# Reading a Nanobody Interface, One Mutation at a Time

## The starting design and how it sits

The target is a phosphotyrosine protein phosphatase I domain-containing protein from Chloroflexota, possibly a single domain of it. Enzymes of this family remove phosphate from tyrosines in other proteins.

Target sequence: MPEILVVCTANICRSPVVEALLKIKLQENGRSHWTVHSAGTWATVSRGPSRYSLKLMQEQGIDIRDHRAKMVDENAVARADLVLGMETGHVEALQAEFPEHAHKIHLLSELVGRHYSIQDPYGKDEDEYRQMVREVISILDNGLGQLIAWVEGAA

The binder is a nanobody, a single antibody domain that usually grips its target through three loops, CDR1 to CDR3.

Starting binder sequence: QVQLQESGGGLVQAGGSLRLSCAASGTTISTLNMGWYRQAPGKEREFVAAINSRHFTKYADSVKGRFTISRDNAKNTVYLQMNSLKPEDTAVYYCAVLNVQYGRFDNADYWGQGTQVTVSS

This is the structural model for those sequences.
């Protein structure tokens, strides 16, 4: 069963949003049996999602209240068929710690042929979170084909 | 109680290397976030490097590529390998147990006494 891991720093603002939106996108594309998880490189274990990420997902009809932050570990990376980092620093850190898995670790913006970090909205106002969510939606809408190709090409 | 003892500081020529050690007692570091800070005369203490229990690291931009933080949990010790040293690296270096909240590196629960590093030109 294909598995995708999404990684950000704290696993409360960005990667839970990507996890939730990607699950829906895969379901809409006939891949409801694919699993998506998220984790952080510096997570505070068991923290719930940030207030604005929770609100904005609710506006999309998605309830992420049960999300609990977790640290990325070797088992999660090894099990995943694709690992997506939000920032270049996440990709660099993951590749340095797990060099045998470097081939499946990519930056989220690479899904659309770009190479930029999704900015951390933590500590900023709701408009910054909305920009992050809109940017993630755009990347997933335009990049799903590339994501599927990576996951199925690795099989 | 928790104590952090730094060692390995000293005088070194520019371009040289030093390895700092931080031995912890009164706690086991294996589950802790550990880091290094430094304070030059007349300046505020600044972040240098951190390592968490999963071996993920974070570096200040000024030291990235030159310094390497590592940990040896069996020896309850954290290291800072400092290469290609510059006069601007001159400072007192402090080991710390960090309280990383929301990916922020500006809080520490415990501090060492510090070790002087002096880089001459």
């Amino acid at each position: 069963m294909p598995e995708i891991l999404v990684v950000c720093t704290a696993n409360i603002c960005r990667s839970p949003v990507v996890e939730a939106l990607l699950k829906i996108k895969l379901q809409e594309n006939g891949r409801s049996h694919w699993t998506v998880h998220s984790a952080g490189t510096w997570a505070t274990v068991s923290r719930g999602p940030s207030r604005y990420s929770l609100k904005l997902m609710q506006e999309q009809g998605i309830d992420i209240r049960d999300h609990r932050a977790k640290m990325v570990d070797e088992n999660a990376v090894a099990r995943a068929d694709l690992v997506l980092g939000m920032e270049t620093g996440h990709v660099e850190a993951l590749q340095a710690e797990f060099p045998e898995h470097a081939h499946k670790i990519h930056l989220l913006s690479e899904l659309v042929g770009r190479h930029y970090s999704i900015q951390d909205p933590y500590g900023k106002d709701e408009d910054e979170y909305r920009q992050m969510v809109r940017e993630v939606i755009s990347i997933l809408d335009n990049g799903l084909g590339q994501l599927i190709a990576w996951v199925e090409g690795a099989a | 109680q928790v104590q952090l003892q730094e060692s390995g500081g000293g005088l070194v020529q520019a371009g040289g290397s030093l390895r700092l050690s931080c031995a912890a007692s009164g706690t086991t570091i294996s589950t802790l976030n550990m880091g290094w800070y430094r304070q030059a005369p007349g300046k505020e203490r600044e972040f240098v490097a951190a390592i968490n229990s999963r071996h993920f690291t974070k570096y200040a931009d000024s030291v990235k590529g030159r310094f390497t933080i590592s940990r040896d949990n069996a020896k309850n010790t954290v290291y800072l390998q400092m290469n290609s040293l510059k006069p601007e690296d001159t400072a007192v270096y402090y080991c710390a147990v960090l309280n990383v909240q929301y990916g922020r590196f500006d809080n520490a629960d415990y501090w060492g006494q510090g070790t002087q590093v002096t880089v001459s030109s």

Residues are numbered sequentially along each chain, not by an antibody scheme. Structures and binding outcomes alike are computed from models of the complex; none is measured.

In the starting model, the target's W42 is the hub. Binder residues N33 (CDR1), A50 and N52 (CDR2), and V100 and F105 (CDR3) all lie against it, and N52 also hydrogen-bonds to the backbone of the target's T41. Further along CDR2, R54 sits on M71 and D73, while F56 fills a mostly greasy patch of T41, V72, A93, L94, E97 and F98. In CDR3, Y102 covers I12, R47 and Y122, with a hydrogen bond to R47, and R104 also rests on Y122.

Each round below changes the running best, which at first is this design.

## V100T

V100 sits in CDR3 with its small greasy side chain against the target's W42. The mutation to T keeps the size similar but adds a hydroxyl. In terms of binding, is the V100T variant an improvement or a regression over the running best?

Prediction: A regression. The running best stays as it is. T100 still touches W42, so the contacts alone don't account for the loss; a likely reason is that a polar group suits the face of an aromatic ring less well than a greasy one.

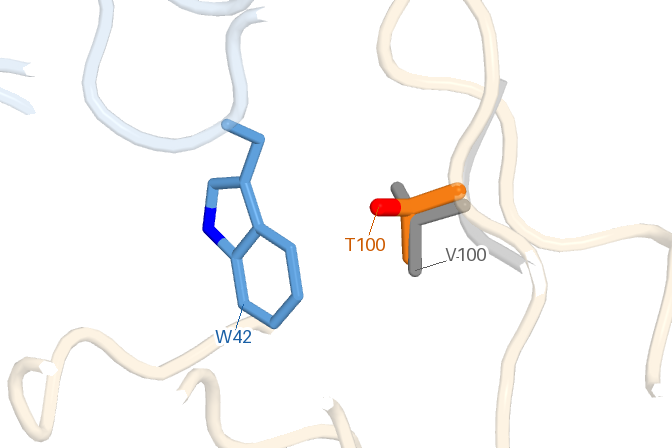
V100T in the binder's CDR3, beside W42 of the target. Dashes in these pictures mark polar contacts in a single prediction; the text goes by what most predictions agree on, which may be fewer bonds.

## I51Y

I51, in CDR2, only grazes W42. The mutation to Y brings in a larger, aromatic side chain with a hydroxyl. Does the I51Y variant bind the target less or more avidly than the running best?

Prediction: About equally avidly, so the mutation is not carried forward. Y51 still only grazes W42. Nearby, the binder's H55 gains contact and a hydrogen bond with E97, and K58 reaches W42, yet these extras bring no predicted gain. Position 51 is probably too far to the side for its size to matter much.

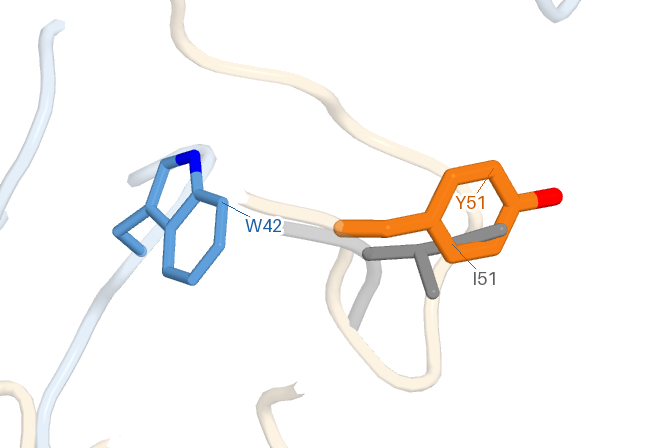
I51Y in the binder's CDR2, beside W42 of the target.

## R104Q

R104, in CDR3, lies against the target's Y122. The mutation to Q removes the positive charge but keeps a fairly long, polar side chain. Should I expect R104Q to boost binding?

Prediction: Yes, a boost is likely. R104Q is carried forward into the new running best. Q104 keeps the contact with Y122. R104's charge had no partner in the starting interface, so losing it may cost little, but the contacts don't show where the gain comes from.

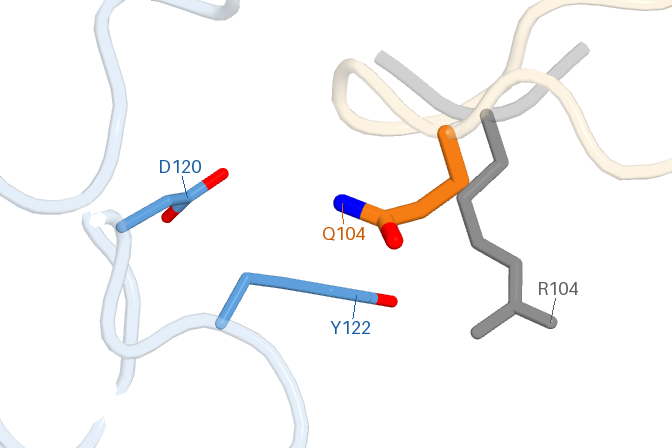
R104Q in the binder's CDR3, near D120 and Y122 of the target.

## Y102D

Y102, in CDR3, covers I12, R47 and Y122 of the target. The mutation to D trades a large aromatic ring for a short, negatively charged side chain. In terms of binding, is the Y102D variant an improvement or a regression over the running best?

Prediction: An improvement. The running best now carries R104Q and Y102D. D102 still touches I12 and Y122, forms a salt bridge with R47 and hydrogen-bonds to Y122, while its backbone hydrogen-bonds to T44. The likely reason is charge: an acid facing the target's positive R47.

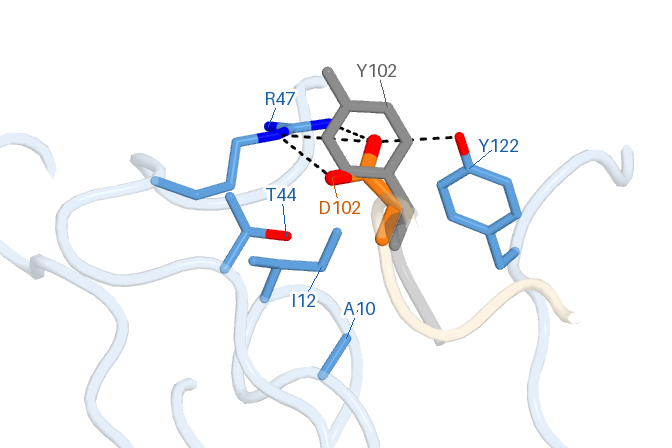
Y102D in the binder's CDR3, among A10, I12, T44, R47 and Y122 of the target.

## H55A

H55, in CDR2, makes only slight contact with the target's E97. The mutation to A cuts the side chain back to a methyl group. Does the H55A variant bind the target less or more avidly than the running best?

Prediction: Far less avidly, so H55 stays. The model finds no placement for this variant that can be trusted, which leaves no new contacts to read. Such a slight contact doesn't explain so large a loss.

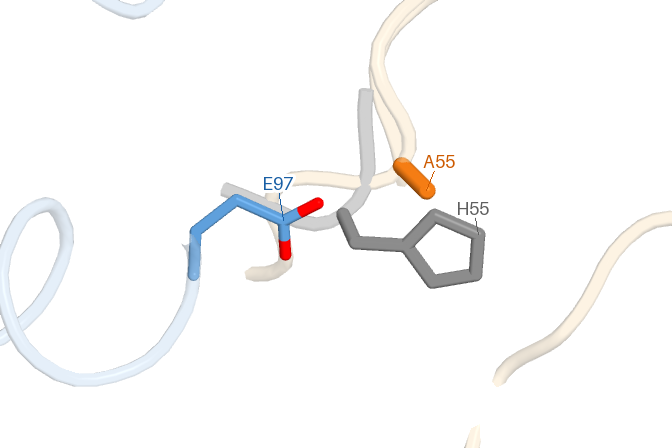
H55A in the binder's CDR2, beside E97 of the target.

## N52D + T57N + D102N + G103L

Four mutations arrive together. In CDR2, N52 touches W42 and hydrogen-bonds to the backbone of T41, and T57 grazes W42. In CDR3, D102 holds its salt bridge with R47 and its contacts with I12, T44 and Y122, and G103 brushes T9, A10 and W42. Should I expect N52D + T57N + D102N + G103L to boost binding?

Prediction: No, expect a steep decline. None of the four is kept, and the modeled binder has no dependable position on the target. One plausible contributor is D102N, since N has no charge to pair with R47, but the round can't separate it from the other three.

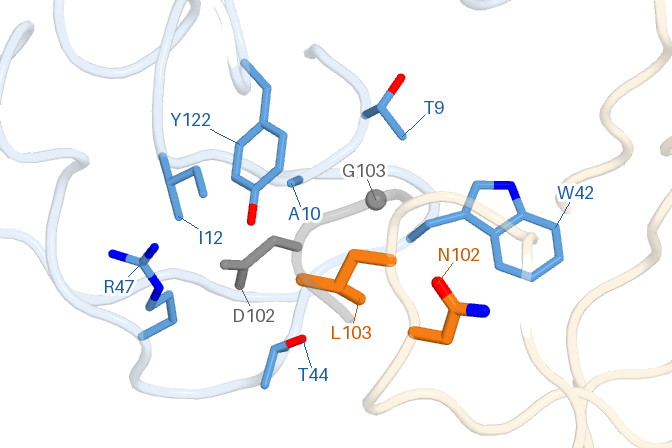
D102N and G103L laid onto the earlier design's pose, among T9, A10, I12, W42, T44, R47 and Y122 of the target.

## N52H

Here N52 changes alone. It touches W42 and hydrogen-bonds to the backbone of the target's T41; H is bulkier and carries a ring. In terms of binding, is the N52H variant an improvement or a regression over the running best?

Prediction: A regression, so N52 remains. H52 touches W42 and newly M71, and the binder's F56 also reaches M71, but the hydrogen bond to T41 is gone. Losing that bond is the likely cost, one the added contacts don't seem to repay.

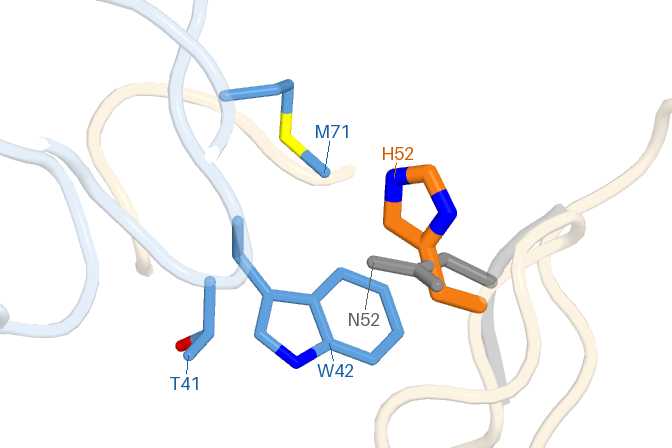
N52H in the binder's CDR2, near T41, W42 and M71 of the target.

## R54D

R54, in CDR2, lies along the target's M71 in the running best. The mutation to D shortens the side chain and turns its charge from positive to negative. Does the R54D variant bind the target less or more avidly than the running best?

Prediction: Far less avidly, and R54 is retained. The variant has no reliable modeled pose. The target's D73, E74 and E97 are all in this neighborhood, so a negative charge here is probably repelled.

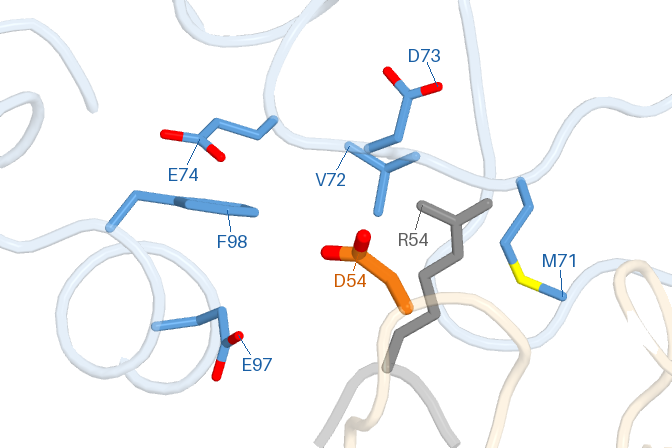
R54D in the binder's CDR2, near M71, V72, D73, E74, E97 and F98 of the target.

## H55K + G103F + Q104K + F105V

Another group of four. H55 grazes E97; in CDR3, G103 brushes T9, A10 and W42, Q104 lies on Y122, and F105 sits against W42. Should I expect H55K + G103F + Q104K + F105V to boost binding?

Prediction: No, expect a large decline. The running best is unchanged, and the model can't place the variant with confidence. Replacing G103, which has no side chain, with a bulky F may crowd the loop against the target, but this round doesn't isolate any one mutation as the cause.

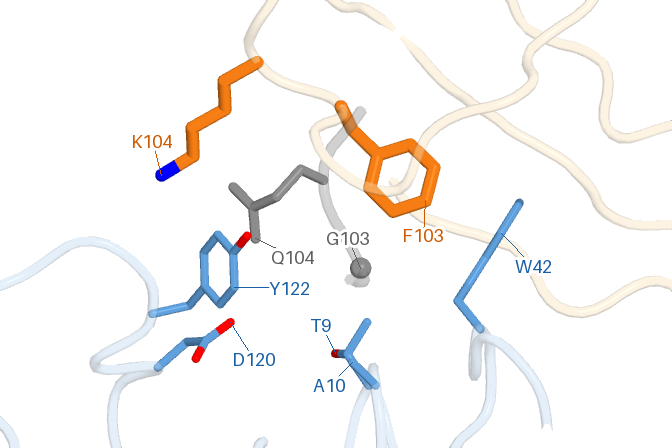
G103F and Q104K laid onto the earlier design's pose, near T9, A10, W42, D120 and Y122 of the target.

## V100L

V100 returns, still against W42. This time the mutation keeps the side chain greasy and makes it larger. In terms of binding, is the V100L variant an improvement or a regression over the running best?

Prediction: A marked regression, so V100 stays. L100 still touches W42, but the binder's K58 loses its contact with W42, and the backbone of D102 loses its hydrogen bond to T44. The extra bulk probably disturbs the fit around it.

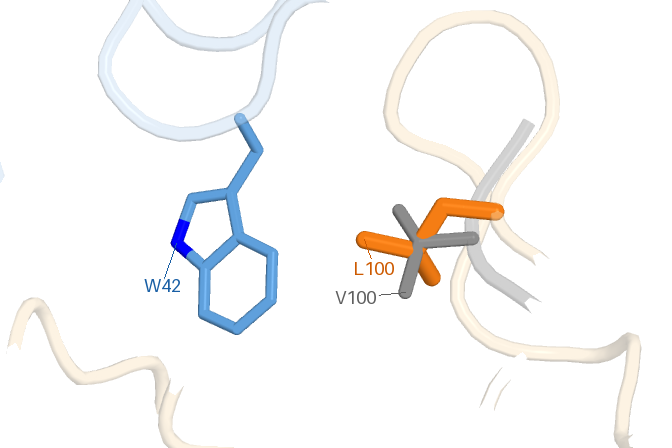
V100L in the binder's CDR3, beside W42 of the target.

## R54A

R54 still lies on the target's M71. The mutation to A removes both length and charge without adding a negative one. Does the R54A variant bind the target less or more avidly than the running best?

Prediction: Far less avidly, and R54 is kept again. A54 only skims V72 and E97. N52 picks up contact with M71, while K58 loses W42 and the backbone of D102 loses T44. A is probably too short to replace R's reach across M71.

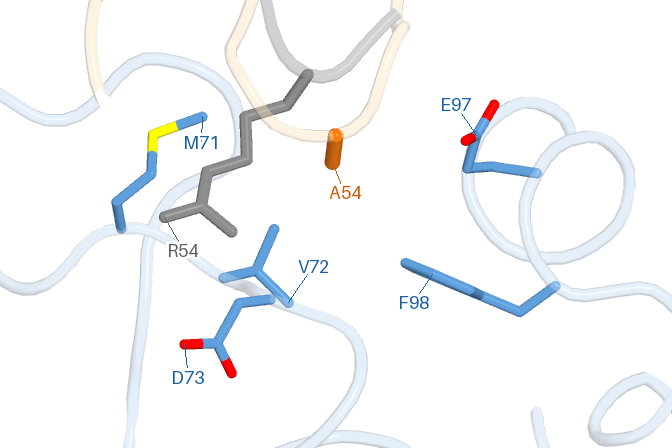
R54A in the binder's CDR2, near M71, V72, D73, E97 and F98 of the target.

## F56K

F56 fills the patch made by the target's T41, V72, A93, L94, E97 and F98. The mutation to K puts a charged, flexible chain there, with the acidic E97 in reach. Should I expect F56K to boost binding?

Prediction: No, expect a sharp decline; F56 stays. K56 does form a salt bridge with E97, but it keeps no other contact in the patch. The whole pose shifts: T31 meets V45, N33 hydrogen-bonds to the backbone of W42 and N99 hydrogen-bonds to R47, while D102 loses I12, T44 and its salt bridge with R47. A charged side chain likely suits this greasy patch poorly.

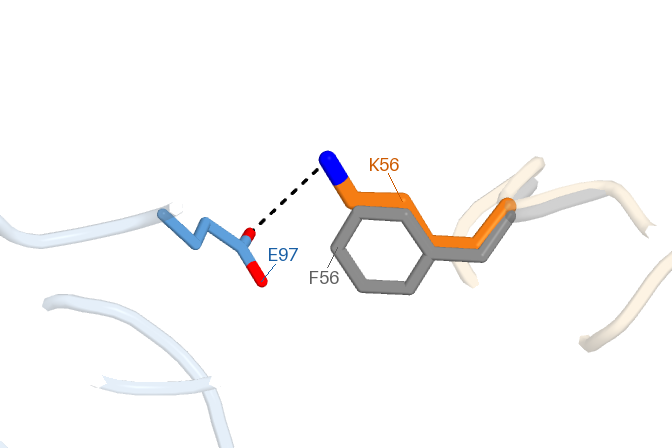
F56K beside E97 of the target, with the old binder laid onto the new pose.

## A50V

A50, in CDR2, is a small residue set against W42. The mutation to V adds modest greasy bulk. In terms of binding, is the A50V variant an improvement or a regression over the running best?

Prediction: A severe regression, so A50 stays. No pose of the variant is predicted with confidence. There is probably little spare room between this position and W42.

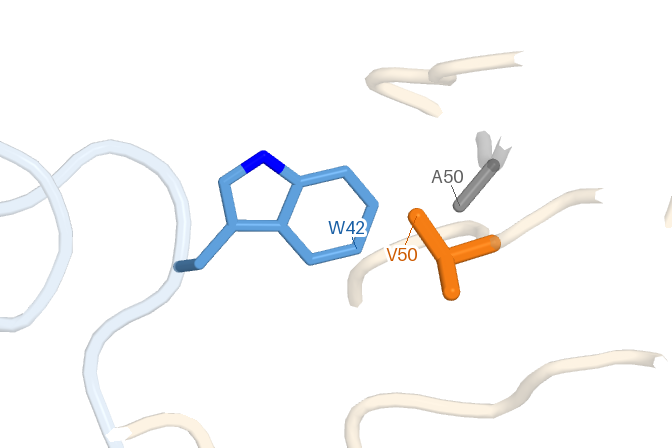
A50V in the binder's CDR2, beside W42 of the target.

## F105L

F105, in CDR3, lies against W42. The mutation to L gives up the aromatic ring but stays large and greasy. Does the F105L variant bind the target less or more avidly than the running best?

Prediction: About equally avidly, and F105 remains in the running best. L105 keeps the contact with W42, which suggests that greasy bulk matters more here than aromaticity.

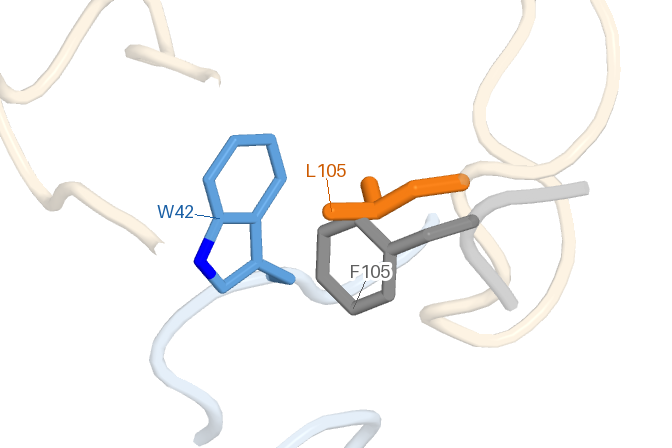
F105L in the binder's CDR3, beside W42 of the target.

## N33L

N33, in CDR1, sets a polar side chain against W42. The mutation to L keeps a similar size but makes it greasy. Should I expect N33L to boost binding?

Prediction: No, expect a heavy loss, so N33 stays. The model offers no trustworthy pose. This spot probably needs a polar side chain, even though it adjoins an aromatic ring.

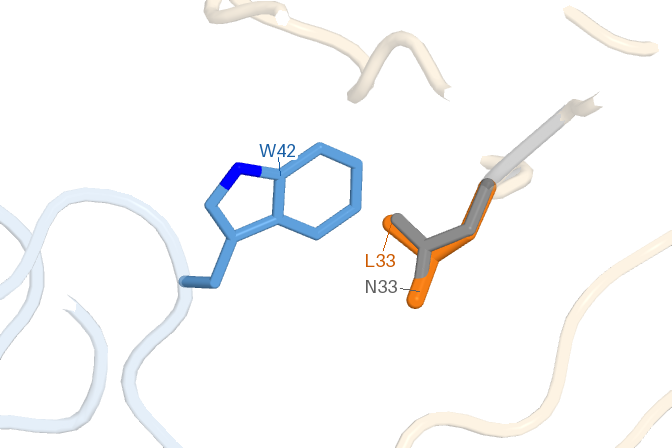
N33L in the binder's CDR1, laid onto the earlier design's pose beside W42 of the target.

## N33D + I51V + F56M + D102Y

Four mutations come at once. N33 touches W42, I51 grazes it, F56 fills its greasy patch, and D102 holds R47 by a salt bridge. D102Y restores the residue of the starting design. In terms of binding, is the N33D + I51V + F56M + D102Y variant an improvement or a regression over the running best?

Prediction: An improvement, and all four are carried forward. D33 still touches W42, V51 still grazes it, and M56 keeps all of F56's patch except A93. Y102 covers I12, R47 and Y122 but gives up D102's salt bridge. Elsewhere, H55 settles on E97, K58 forms a salt bridge with E87, and K64 hydrogen-bonds to T88. These new contacts may explain the gain, but credit can't be divided among the four mutations.

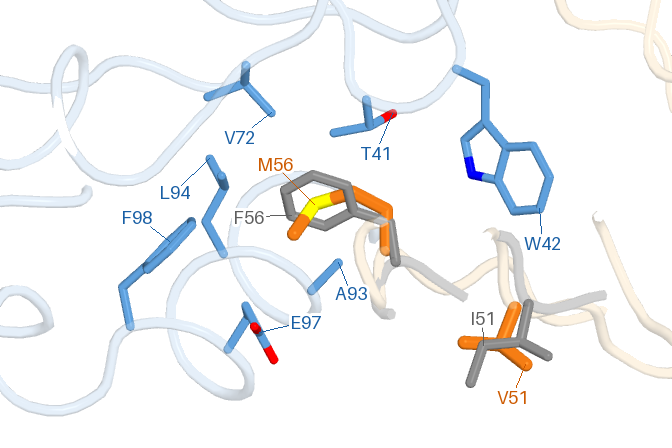
F56M and I51V in the binder's CDR2, near T41, W42, V72, A93, L94, E97 and F98 of the target.

## The design that results

The last running best is the overall best, predicted to bind far better than the starting design. It differs from the start by N33D, I51V, F56M and R104Q; position 102 is Y again.

Final binder sequence: QVQLQESGGGLVQAGGSLRLSCAASGTTISTLDMGWYRQAPGKEREFVAAVNSRHMTKYADSVKGRFTISRDNAKNTVYLQMNSLKPEDTAVYYCAVLNVQYGQFDNADYWGQGTQVTVSS

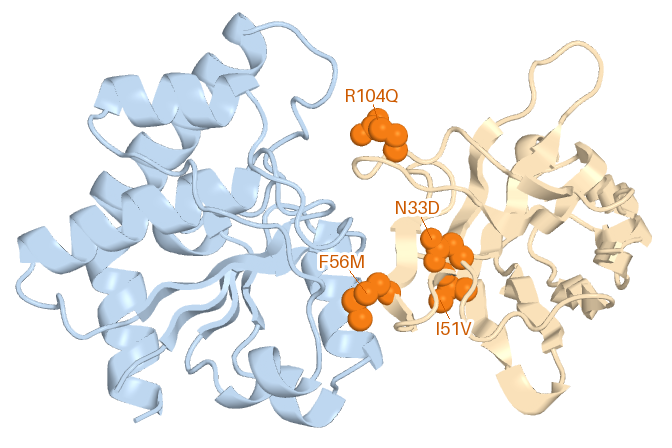
The whole final complex, with the target in pale blue, the binder in pale orange, and side chains that differ from the start as orange spheres.

## What this target wants from a binder

The predictions favor a binder built around the target's W42. Position 50 should stay small, and position 100 favors V over both the more polar T and the larger L. Position 105 accepts F or L. Position 33 favors a polar side chain: N works, D is accepted in a group, and L fails. At 52, N is favored for its hydrogen bond to the backbone of T41.

Around that hub, position 54 favors R, long and positive, near M71 and an acidic neighborhood. Position 56 favors a large, uncharged, greasy side chain, either F or M, and a salt bridge with E97 is no substitute. H55 is worth keeping, though its contacts don't fully show why.

Facing R47 and Y122, position 102 accepts Y or D. D is predicted to be better when changed alone, yet Y returns in the best design among other mutations, so the choice seems to depend on its surroundings. At 104, Q is favored over R.

The predictions advise against a negative charge at 54, a positive one at 56, and added bulk at 50 or 100. Filling G103 is a doubtful move: both attempts fail, but always alongside other mutations.